The binder covers a largely hydrophobic surface on an AsnC family transcriptional regulator from Paracoccus jeotgali. This surface runs along an exposed strand near the target's C-terminus, with a pocket at one end and a polar loop at the other.

Target sequence: MPDATDRRILRQYLADPDQPMTELAERAGVTQATLWRRLDKMRQSGVIRGQTVQIDWRRMGYEVEVSLRFTLDKSSPRAFDDFTEAAREVPEVIEIQTFLGSVDFRLSVIARDMAHWQQIYRSRILTLPHVETSDALMLVTTVKHSDALPL

Starting design, a 69-residue minibinder: GPRYRLEIIIDENNVDALTDPGRIARLQALVRSPEYADVELWLAASLWEPEVIAAAKRLGRQLVEAVNQ

Co-folded model of the target and the binder:
Amino acid sequence: MPDATDRRILRQYLADPDQPMTELAERAGVTQATLWRRLDKMRQSGVIRGQTVQIDWRRMGYEVEVSLRFTLDKSSPRAFDDFTEAAREVPEVIEIQTFLGSVDFRLSVIARDMAHWQQIYRSRILTLPHVETSDALMLVTTVKHSDALPL
Amino acid sequence: GPRYRLEIIIDENNVDALTDPGRIARLQALVRSPEYADVELWLAASLWEPEVIAAAKRLGRQLVEAVNQ
Repeated sequence: MPDATDRRILRQYLADPDQPMTELAERAGVTQATLWRRLDKMRQSGVIRGQTVQIDWRRMGYEVEVSLRFTLDKSSPRAFDDFTEAAREVPEVIEIQTFLGSVDFRLSVIARDMAHWQQIYRSRILTLPHVETSDALMLVTTVKHSDALPL
Repeated sequence: GPRYRLEIIIDENNVDALTDPGRIARLQALVRSPEYADVELWLAASLWEPEVIAAAKRLGRQLVEAVNQ
């Protein structure tokens, strides 16, 4: 049910999520009362599912980031659910993605260093259920970020 | 439009190109090209030897530099 007003609000909100509500209202061209009501309705309807914090894990001492790609043995109807539940238990997994195609899951895993990565790999990653194949890529550099918004 | 993620993967087939000025120049031109303006671009490695990672990090800096030009 998002309308043109809701879209204006979302554009300004996404441009600076940390801005005061007074500035957001002004930039979106609405009163603060309208802003609160529209945001509340978007949260209740699920248009806004929440907020996340983007953390530079390297600055937090995590010098290694690994992208893991998995295919699962799908003979069990619970394969995806079992894998997801287990992967969510791994603290160093900061992103879980599912796919339709040749890859079933992609995990982003952070570690302090290579020794810590090897510990995580042996104790947590190798124990993930239903894995048929896996492949690990070390993230070297994010060369460019896309920030295009379709609003 | 929609965002795309492109991964440049350093593997056994292309590792020798990490020091080839011609290949580096082509990659720099690629990352600057208008076709890739809306692309999130990652450099990643399947070969984890320290010397490969160090060379890949140097390439990464060169590609970031090219994007910022």

The binder's second strand pairs with target Met138 to Lys144 through backbone hydrogen bonds, and its third helix lies against the same stretch. All structures here are predicted, and every verdict on binding comes from scoring those models, not from experiment. Each trial mutates the baseline, the best design so far. Residues belong to the binder unless marked as the target's.

## Trial 1: Positions 42 and 44

The mutations are tryptophan 42 to tyrosine and alanine 44 to isoleucine, both in the pairing strand. Trp42 rests on target Leu139 and Thr142, and Ala44 on target Leu137.

The pair is predicted to be neutral, so the baseline stays. Tyr42 adds a hydrogen bond to target His145 and Ile44 reaches target Leu139, but losing the bond between Asp38 and target Ser146 may offset this.

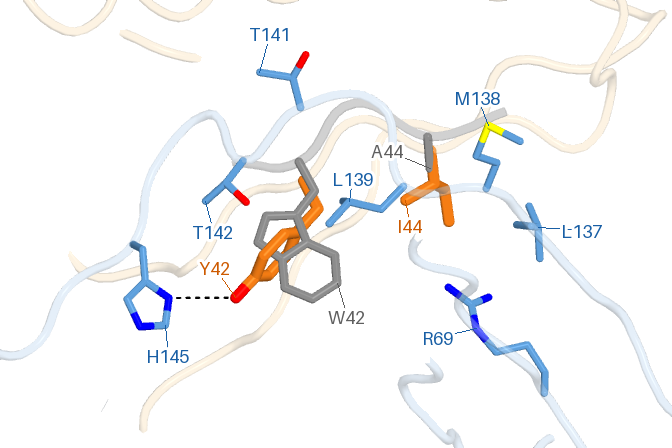
Tryptophan 42 to tyrosine and alanine 44 to isoleucine near target Leu137, Leu139 and His145, with old side chains gray, new ones orange and target residues blue. Throughout, dashed lines are the polar contacts of just the one model drawn; the text goes by what most predictions agree on, which may be fewer bonds.

## Trial 2: Positions 37 and 42

Alanine 37 to glutamate changes a loop residue that grazes target Lys144, while tryptophan 42 to methionine replaces the ring on target Leu139 and Thr142.

The variant scores level with the baseline and is set aside. Glu37 stays peripheral and Met42 keeps the packing, suggesting that position 42 need not be aromatic.

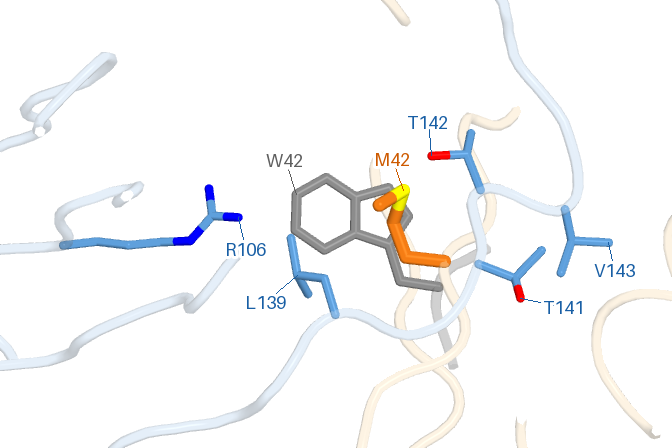
Tryptophan 42 to methionine beside target Leu139 and Thr142.

## Trial 3: Positions 38, 39, 44 and 64

This trial combines aspartate 38 to histidine, valine 39 to serine, alanine 44 to arginine and valine 64 to leucine. Asp38 hydrogen-bonds to target Ser146 and Val39 skims the same region, while Ala44 and Val64 touch target Leu137 and Val143, respectively.

The design underperforms in silico and is dropped. His38 loses its contact. Arg44 forms a salt bridge with target Glu65 but approaches target Arg106, where repulsion may outweigh the gain.

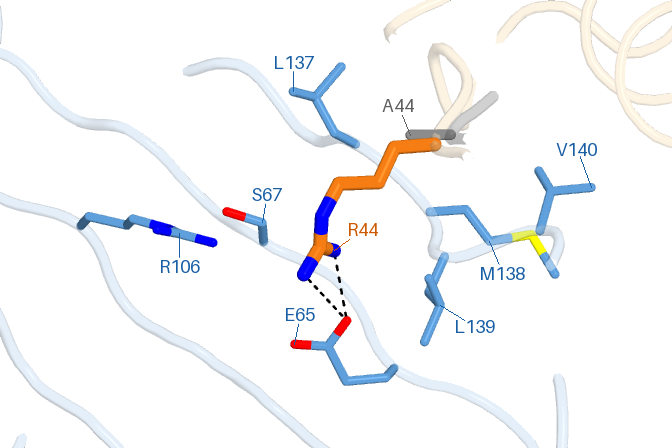
Alanine 44 to arginine among target Glu65, Arg106 and Leu137.

## Trial 4: Positions 36 and 45

Tyrosine 36 to tryptophan and alanine 45 to tyrosine alter residues with backbone hydrogen bonds to target Lys144 and Met138, respectively.

The predicted effect is strongly negative, and the baseline stands. No reliable complex emerges. A large ring at position 45 could crowd the paired strands, though Trp36 may also be responsible.

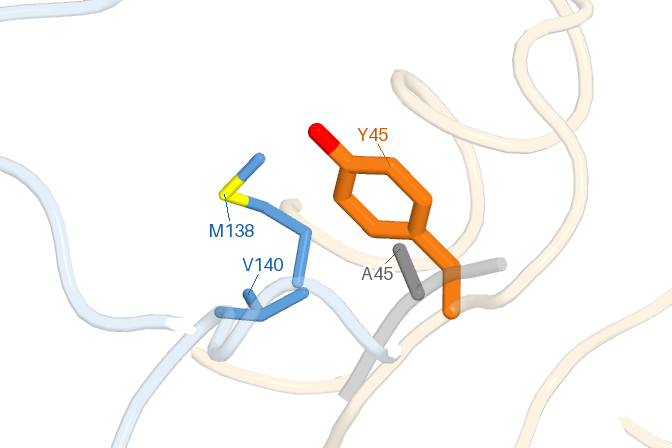
Alanine 45 to tyrosine near target Met138 and Val140.

## Trial 5: Positions 41 and 42

Next come leucine 41 to lysine and tryptophan 42 to serine. Leu41 pairs with and packs against target Val143 and Lys144, while Trp42 covers target Leu139 and Thr142.

This variant is expected to be a much weaker binder and is discarded. Its placement is uncertain, plausibly because neighboring hydrophobic side chains both become polar.

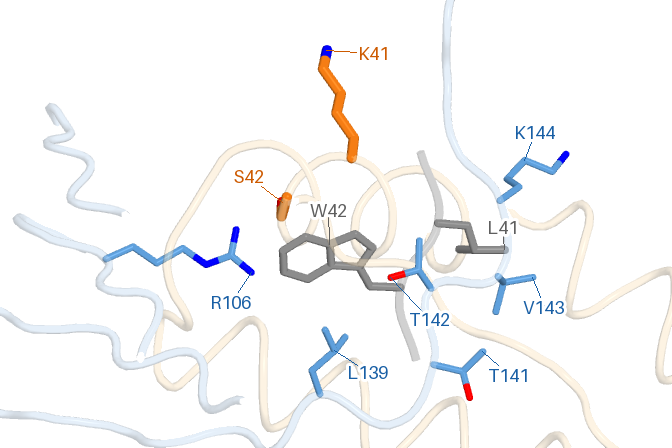
Leucine 41 to lysine and tryptophan 42 to serine, overlaid on the earlier design's pose near target Leu139, Val143 and Lys144.

## Trial 6: Positions 3, 31, 40 and 48

The mutations are arginine 3 to asparagine, valine 31 to glutamate, glutamate 40 to serine and tryptophan 48 to valine. Arg3 and Glu40 brush the target's polar loop, and Val31 has a backbone bond to target Lys144. Trp48 fills the pocket lined by target Val66, Met114, Trp117, Ala136, Leu137 and Met138.

The combination scores far below the baseline and is dropped. The model cannot place it confidently. Valine probably underfills the pocket, although the mutations cannot be separated.

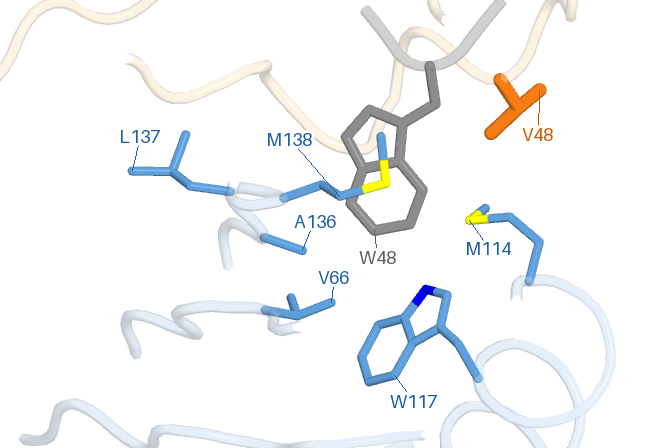
Tryptophan 48 to valine amid target Val66, Met114, Trp117 and Met138.

## Trial 7: Positions 9, 41, 60 and 63

Isoleucine 9 to methionine, leucine 41 to tyrosine, glycine 60 to glutamine and leucine 63 to phenylalanine arrive together. Ile9 touches target Leu137, both leucines meet target Val143, and Gly60 lies near target Thr141.

The set is predicted to be highly deleterious, leaving the baseline unchanged. No dependable pose results, perhaps because the added bulk overfills the space between binder strand, helix and target.

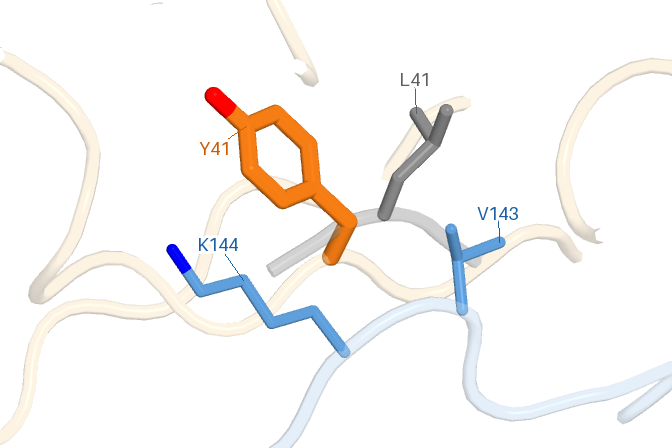
Leucine 41 to tyrosine beside target Val143 and Lys144.

## Trial 8: Positions 40 and 41

Glutamate 40 to aspartate shortens a residue that only skirts target Lys144 to Ser146. Leucine 41 to isoleucine reshapes the side chain on target Val143 and Lys144.

The pair outperforms the baseline in silico, and both mutations carry forward. Asp40 packs against target His145, and both it and Arg3 hydrogen-bond to the backbone of target Ser146, while Asp38 lets go. Ile41 keeps the old contacts. The shorter acid may fit the loop better, and isoleucine's branching generally favors strands.

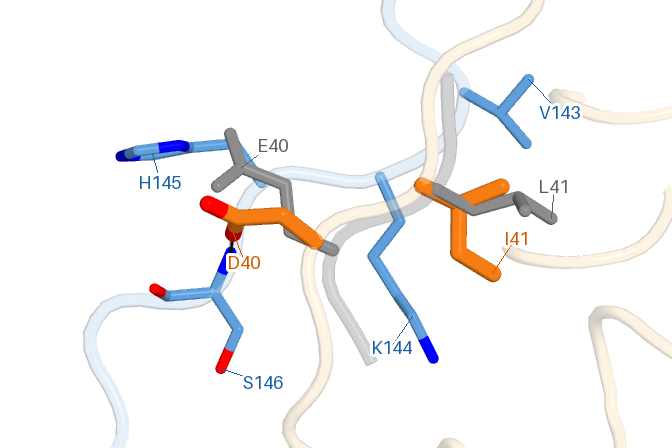
Glutamate 40 to aspartate and leucine 41 to isoleucine along target Val143 to Ser146.

## Trial 9: Positions 39, 53, 63 and 64

Valine 39 to methionine, at the interface's edge, joins isoleucine 53 to alanine, leucine 63 to alanine and valine 64 to leucine in the third helix. Ile53 contacts target Met138, while Leu63 and Val64 contact target Val143.

The predicted effect is sharply negative, so none is kept. The binding arrangement becomes uncertain, possibly because the alanines remove packing that supports the helix.

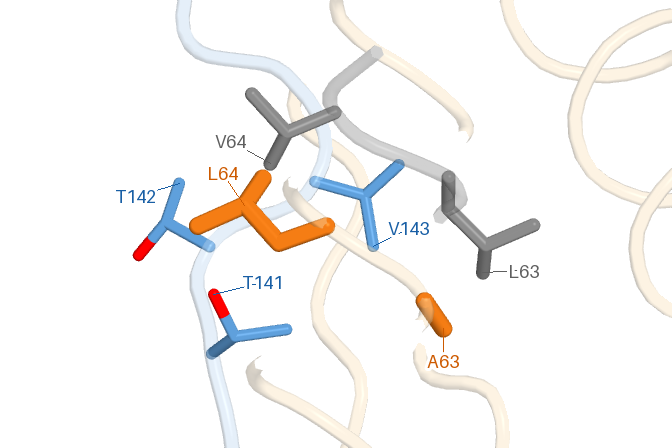
Leucine 63 to alanine and valine 64 to leucine near target Thr141 to Val143.

## Trial 10: Positions 5, 63, 64 and 67

Here the mutations are arginine 5 to threonine, leucine 63 to tyrosine, valine 64 to isoleucine and valine 67 to lysine. Arg5 sits near target Arg106, Leu63 and Val64 meet target Val143, and Val67 meets target Lys144.

The variant underperforms badly in silico and is dropped. Without a trustworthy pose the cause is unclear, but Tyr63 could crowd the helix and Lys67 could repel target Lys144.

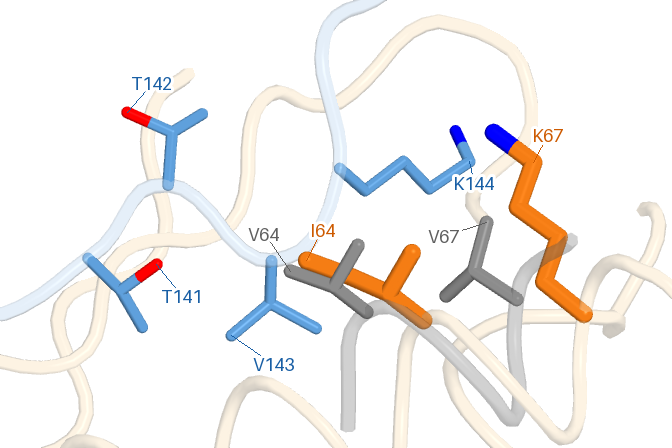
Valine 64 to isoleucine and valine 67 to lysine near target Val143 and Lys144.

## Trial 11: Positions 42 and 45

Tryptophan 42 to lysine replaces a ring that now touches target Arg106, Leu139 and Thr142. Alanine 45 to threonine changes the residue paired with target Met138.

A weaker binder is expected, and the baseline holds. Thr45 gains packing on target Val140, but Lys42 retains only target Leu139, and Ala44 and Trp48 lose target Leu137. Reduced hydrophobic coverage is a likely cost.

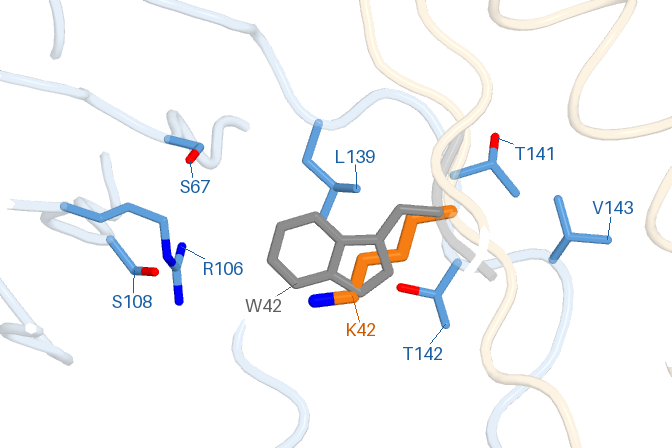
Tryptophan 42 to lysine near target Arg106, Leu139 and Thr142.

## Trial 12: Positions 5, 44, 45 and 48

This trial makes arginine 5 to glutamate, alanine 44 to phenylalanine, alanine 45 to threonine and tryptophan 48 to phenylalanine. Arg5 lies near target Arg106, Ala44 touches target Leu137, Ala45 pairs with target Met138, and Trp48 occupies the pocket.

The design scores above the baseline and replaces it. Phe44 spreads over target Ser67 and Leu137 to Leu139, Thr45 reaches target Val140, and Phe48 keeps the pocket contacts. Glu5 hardly contacts target Arg106, but the like-charge pairing is gone and Glu7 forms a salt bridge there. Packing and charge probably both help, though no mutation is isolated.

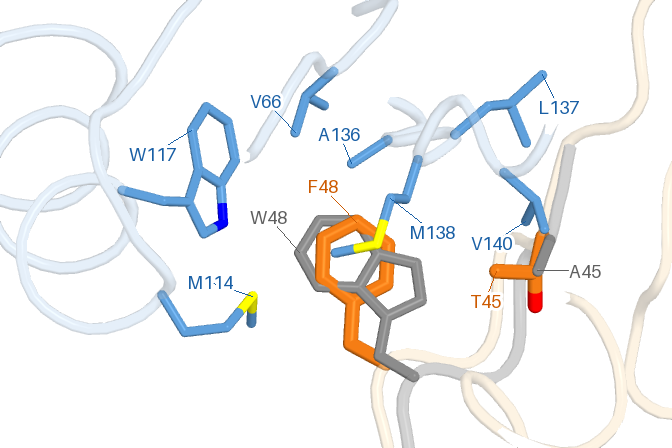
Alanine 45 to threonine and tryptophan 48 to phenylalanine near target Met114, Trp117, Met138 and Val140.

## Trial 13: Positions 53 and 63

Isoleucine 53 to leucine and leucine 63 to lysine change helix residues resting on target Met138 and Val143, respectively.

Together they are predicted to be severely deleterious and are discarded. No convincing complex forms in the model. A charge at hydrophobic position 63 seems the likelier cause, although Leu53 is untested alone.

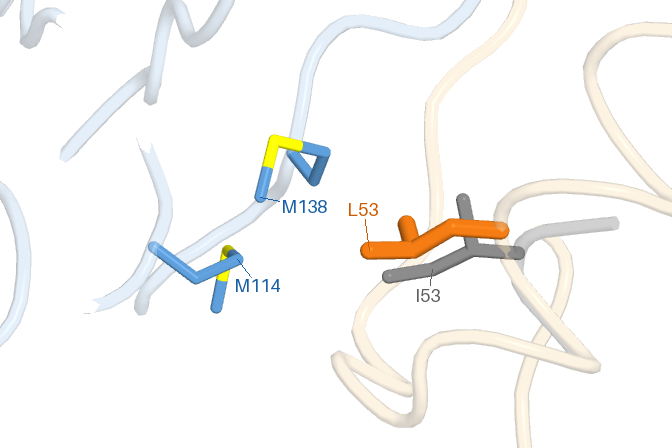
Isoleucine 53 to leucine beside target Met114 and Met138.

## Trial 14: Positions 40 and 48

Aspartate 40 to serine alters the residue hydrogen-bonded to target His145 and Ser146, and phenylalanine 48 to glutamine alters the pocket's occupant.

The predicted effect is negative, so the baseline remains. Ser40 holds target Ser146 but loses target His145. Gln48 hydrogen-bonds to target Gln118 yet packs only against target Met114, probably a poor exchange for a filled hydrophobic pocket.

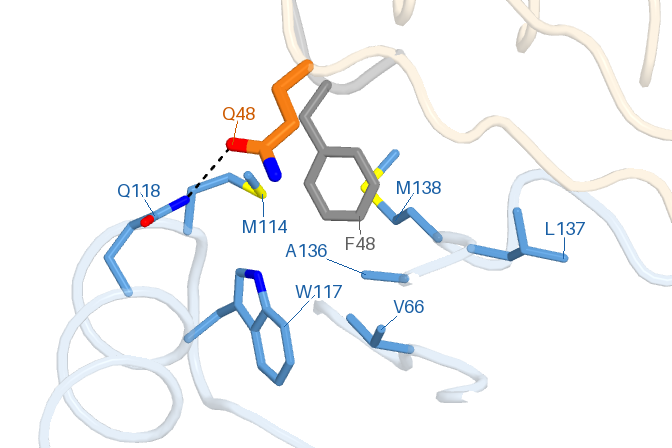
Phenylalanine 48 to glutamine near target Met114, Trp117 and Gln118.

## Trial 15: Positions 1 and 41

Glycine 1 to aspartate changes a terminus that grazes target Pro150. Isoleucine 41 to methionine changes the side chain on target Val143 and Lys144.

The expected binding strength is about the same, and neither is adopted. Asp1 has no lasting contact and Arg3 loses its bond to target Ser146. Met41 preserves pairing and packing, suggesting that branching is optional here.

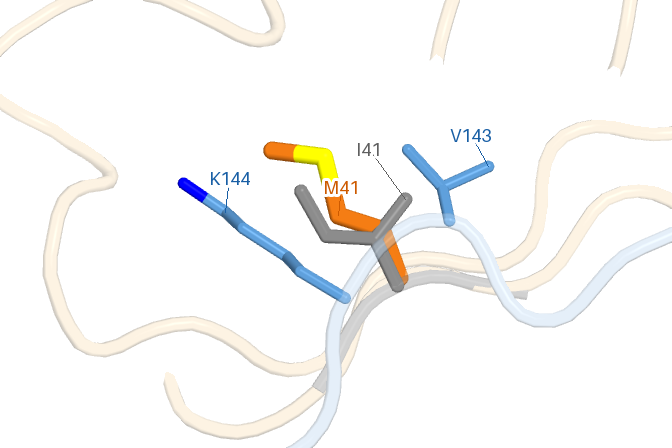
Isoleucine 41 to methionine beside target Val143 and Lys144.

## Trial 16: Positions 23, 41, 44 and 45

The mutations are arginine 23 to glutamate, isoleucine 41 to valine, phenylalanine 44 to alanine and threonine 45 to valine. Arg23 has no stable target contact. The others line the pairing strand, with Ile41 on target Val143, Phe44 across target Ser67 and Leu137 to Leu139, and Thr45 on target Val140.

The variant scores far below the baseline and is dropped. Both valines keep their contacts, but Ala44 touches only target Leu139, and Glu7 loses its salt bridge to target Arg106. These losses may contribute, though earlier baselines tolerate Ala44, so they may not explain the whole drop.

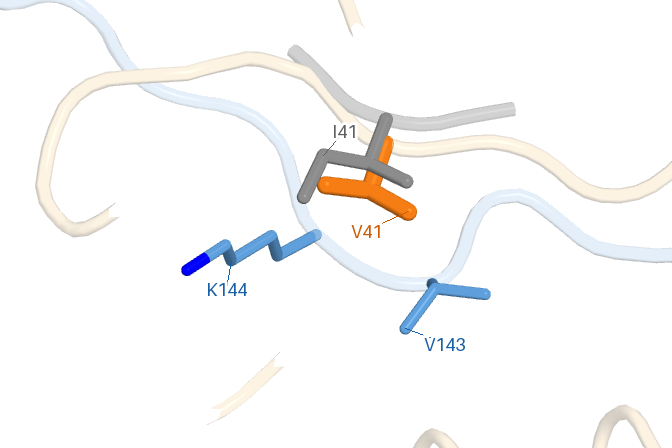
Isoleucine 41 to valine beside target Val143 and Lys144.

## Trial 17: Positions 3, 36, 40 and 67

Arginine 3 to histidine, tyrosine 36 to lysine, aspartate 40 to serine and valine 67 to tyrosine surround the target's polar loop. Arg3 and Asp40 hydrogen-bond to target Ser146, while Tyr36 and Val67 engage target Lys144.

This is expected to be a far weaker binder, and the baseline stays. Its position on the target is unresolved. Ser40 allows a pose in trial 14, so the other mutations probably contribute.

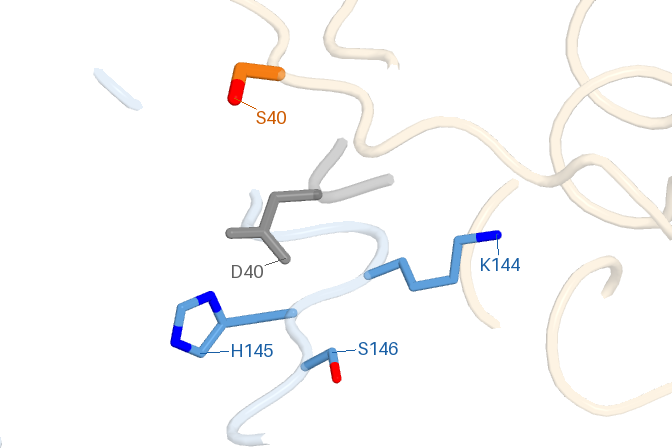
Aspartate 40 to serine, overlaid on the earlier design's pose near target Lys144 to Ser146.

## What the predictions favor

The best design comes from trial 12, carrying Glu5, Asp40, Ile41, Phe44, Thr45 and Phe48. It scores far above the starting design, with a confidently predicted interface.

Final sequence: GPRYELEIIIDENNVDALTDPGRIARLQALVRSPEYADVDIWLFTSLFEPEVIAAAKRLGRQLVEAVNQ

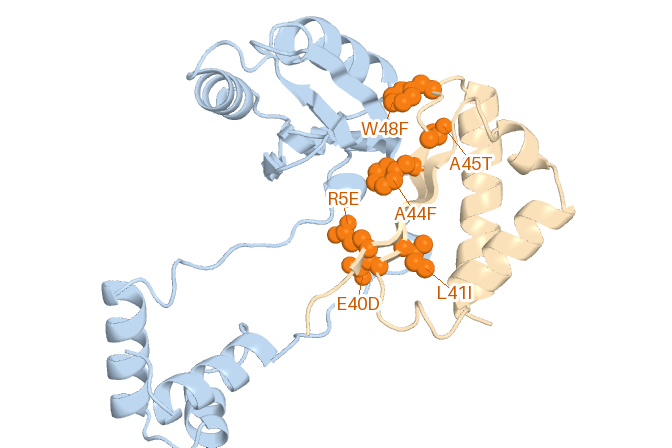
The final complex, with the target pale blue, the binder pale orange and side chains that differ from the start as orange spheres.

The predictions favor a strand whose positions 41, 43 and 45 pair with target Met138 to Lys144. They prefer isoleucine or methionine at 41, an aromatic residue or methionine at 42, leucine at 43, phenylalanine at 44 and a compact residue such as threonine at 45. An aromatic ring at 48 fills the pocket, while Ile53, Leu63, Val64 and Val67 supply aliphatic packing from the helix.

Around this core, the models favor Asp40 against target His145 and Ser146, and an acidic first strand, where Glu7 forms salt bridges with target Arg69 and Arg106 in the final design.

Because mutations come in groups, the cautions are inferences. The predictions argue against added positive charge near target Arg106, small or polar residues at 42 and 48, rings at 41 and 45, and replacing Leu63 with something much smaller, aromatic or charged.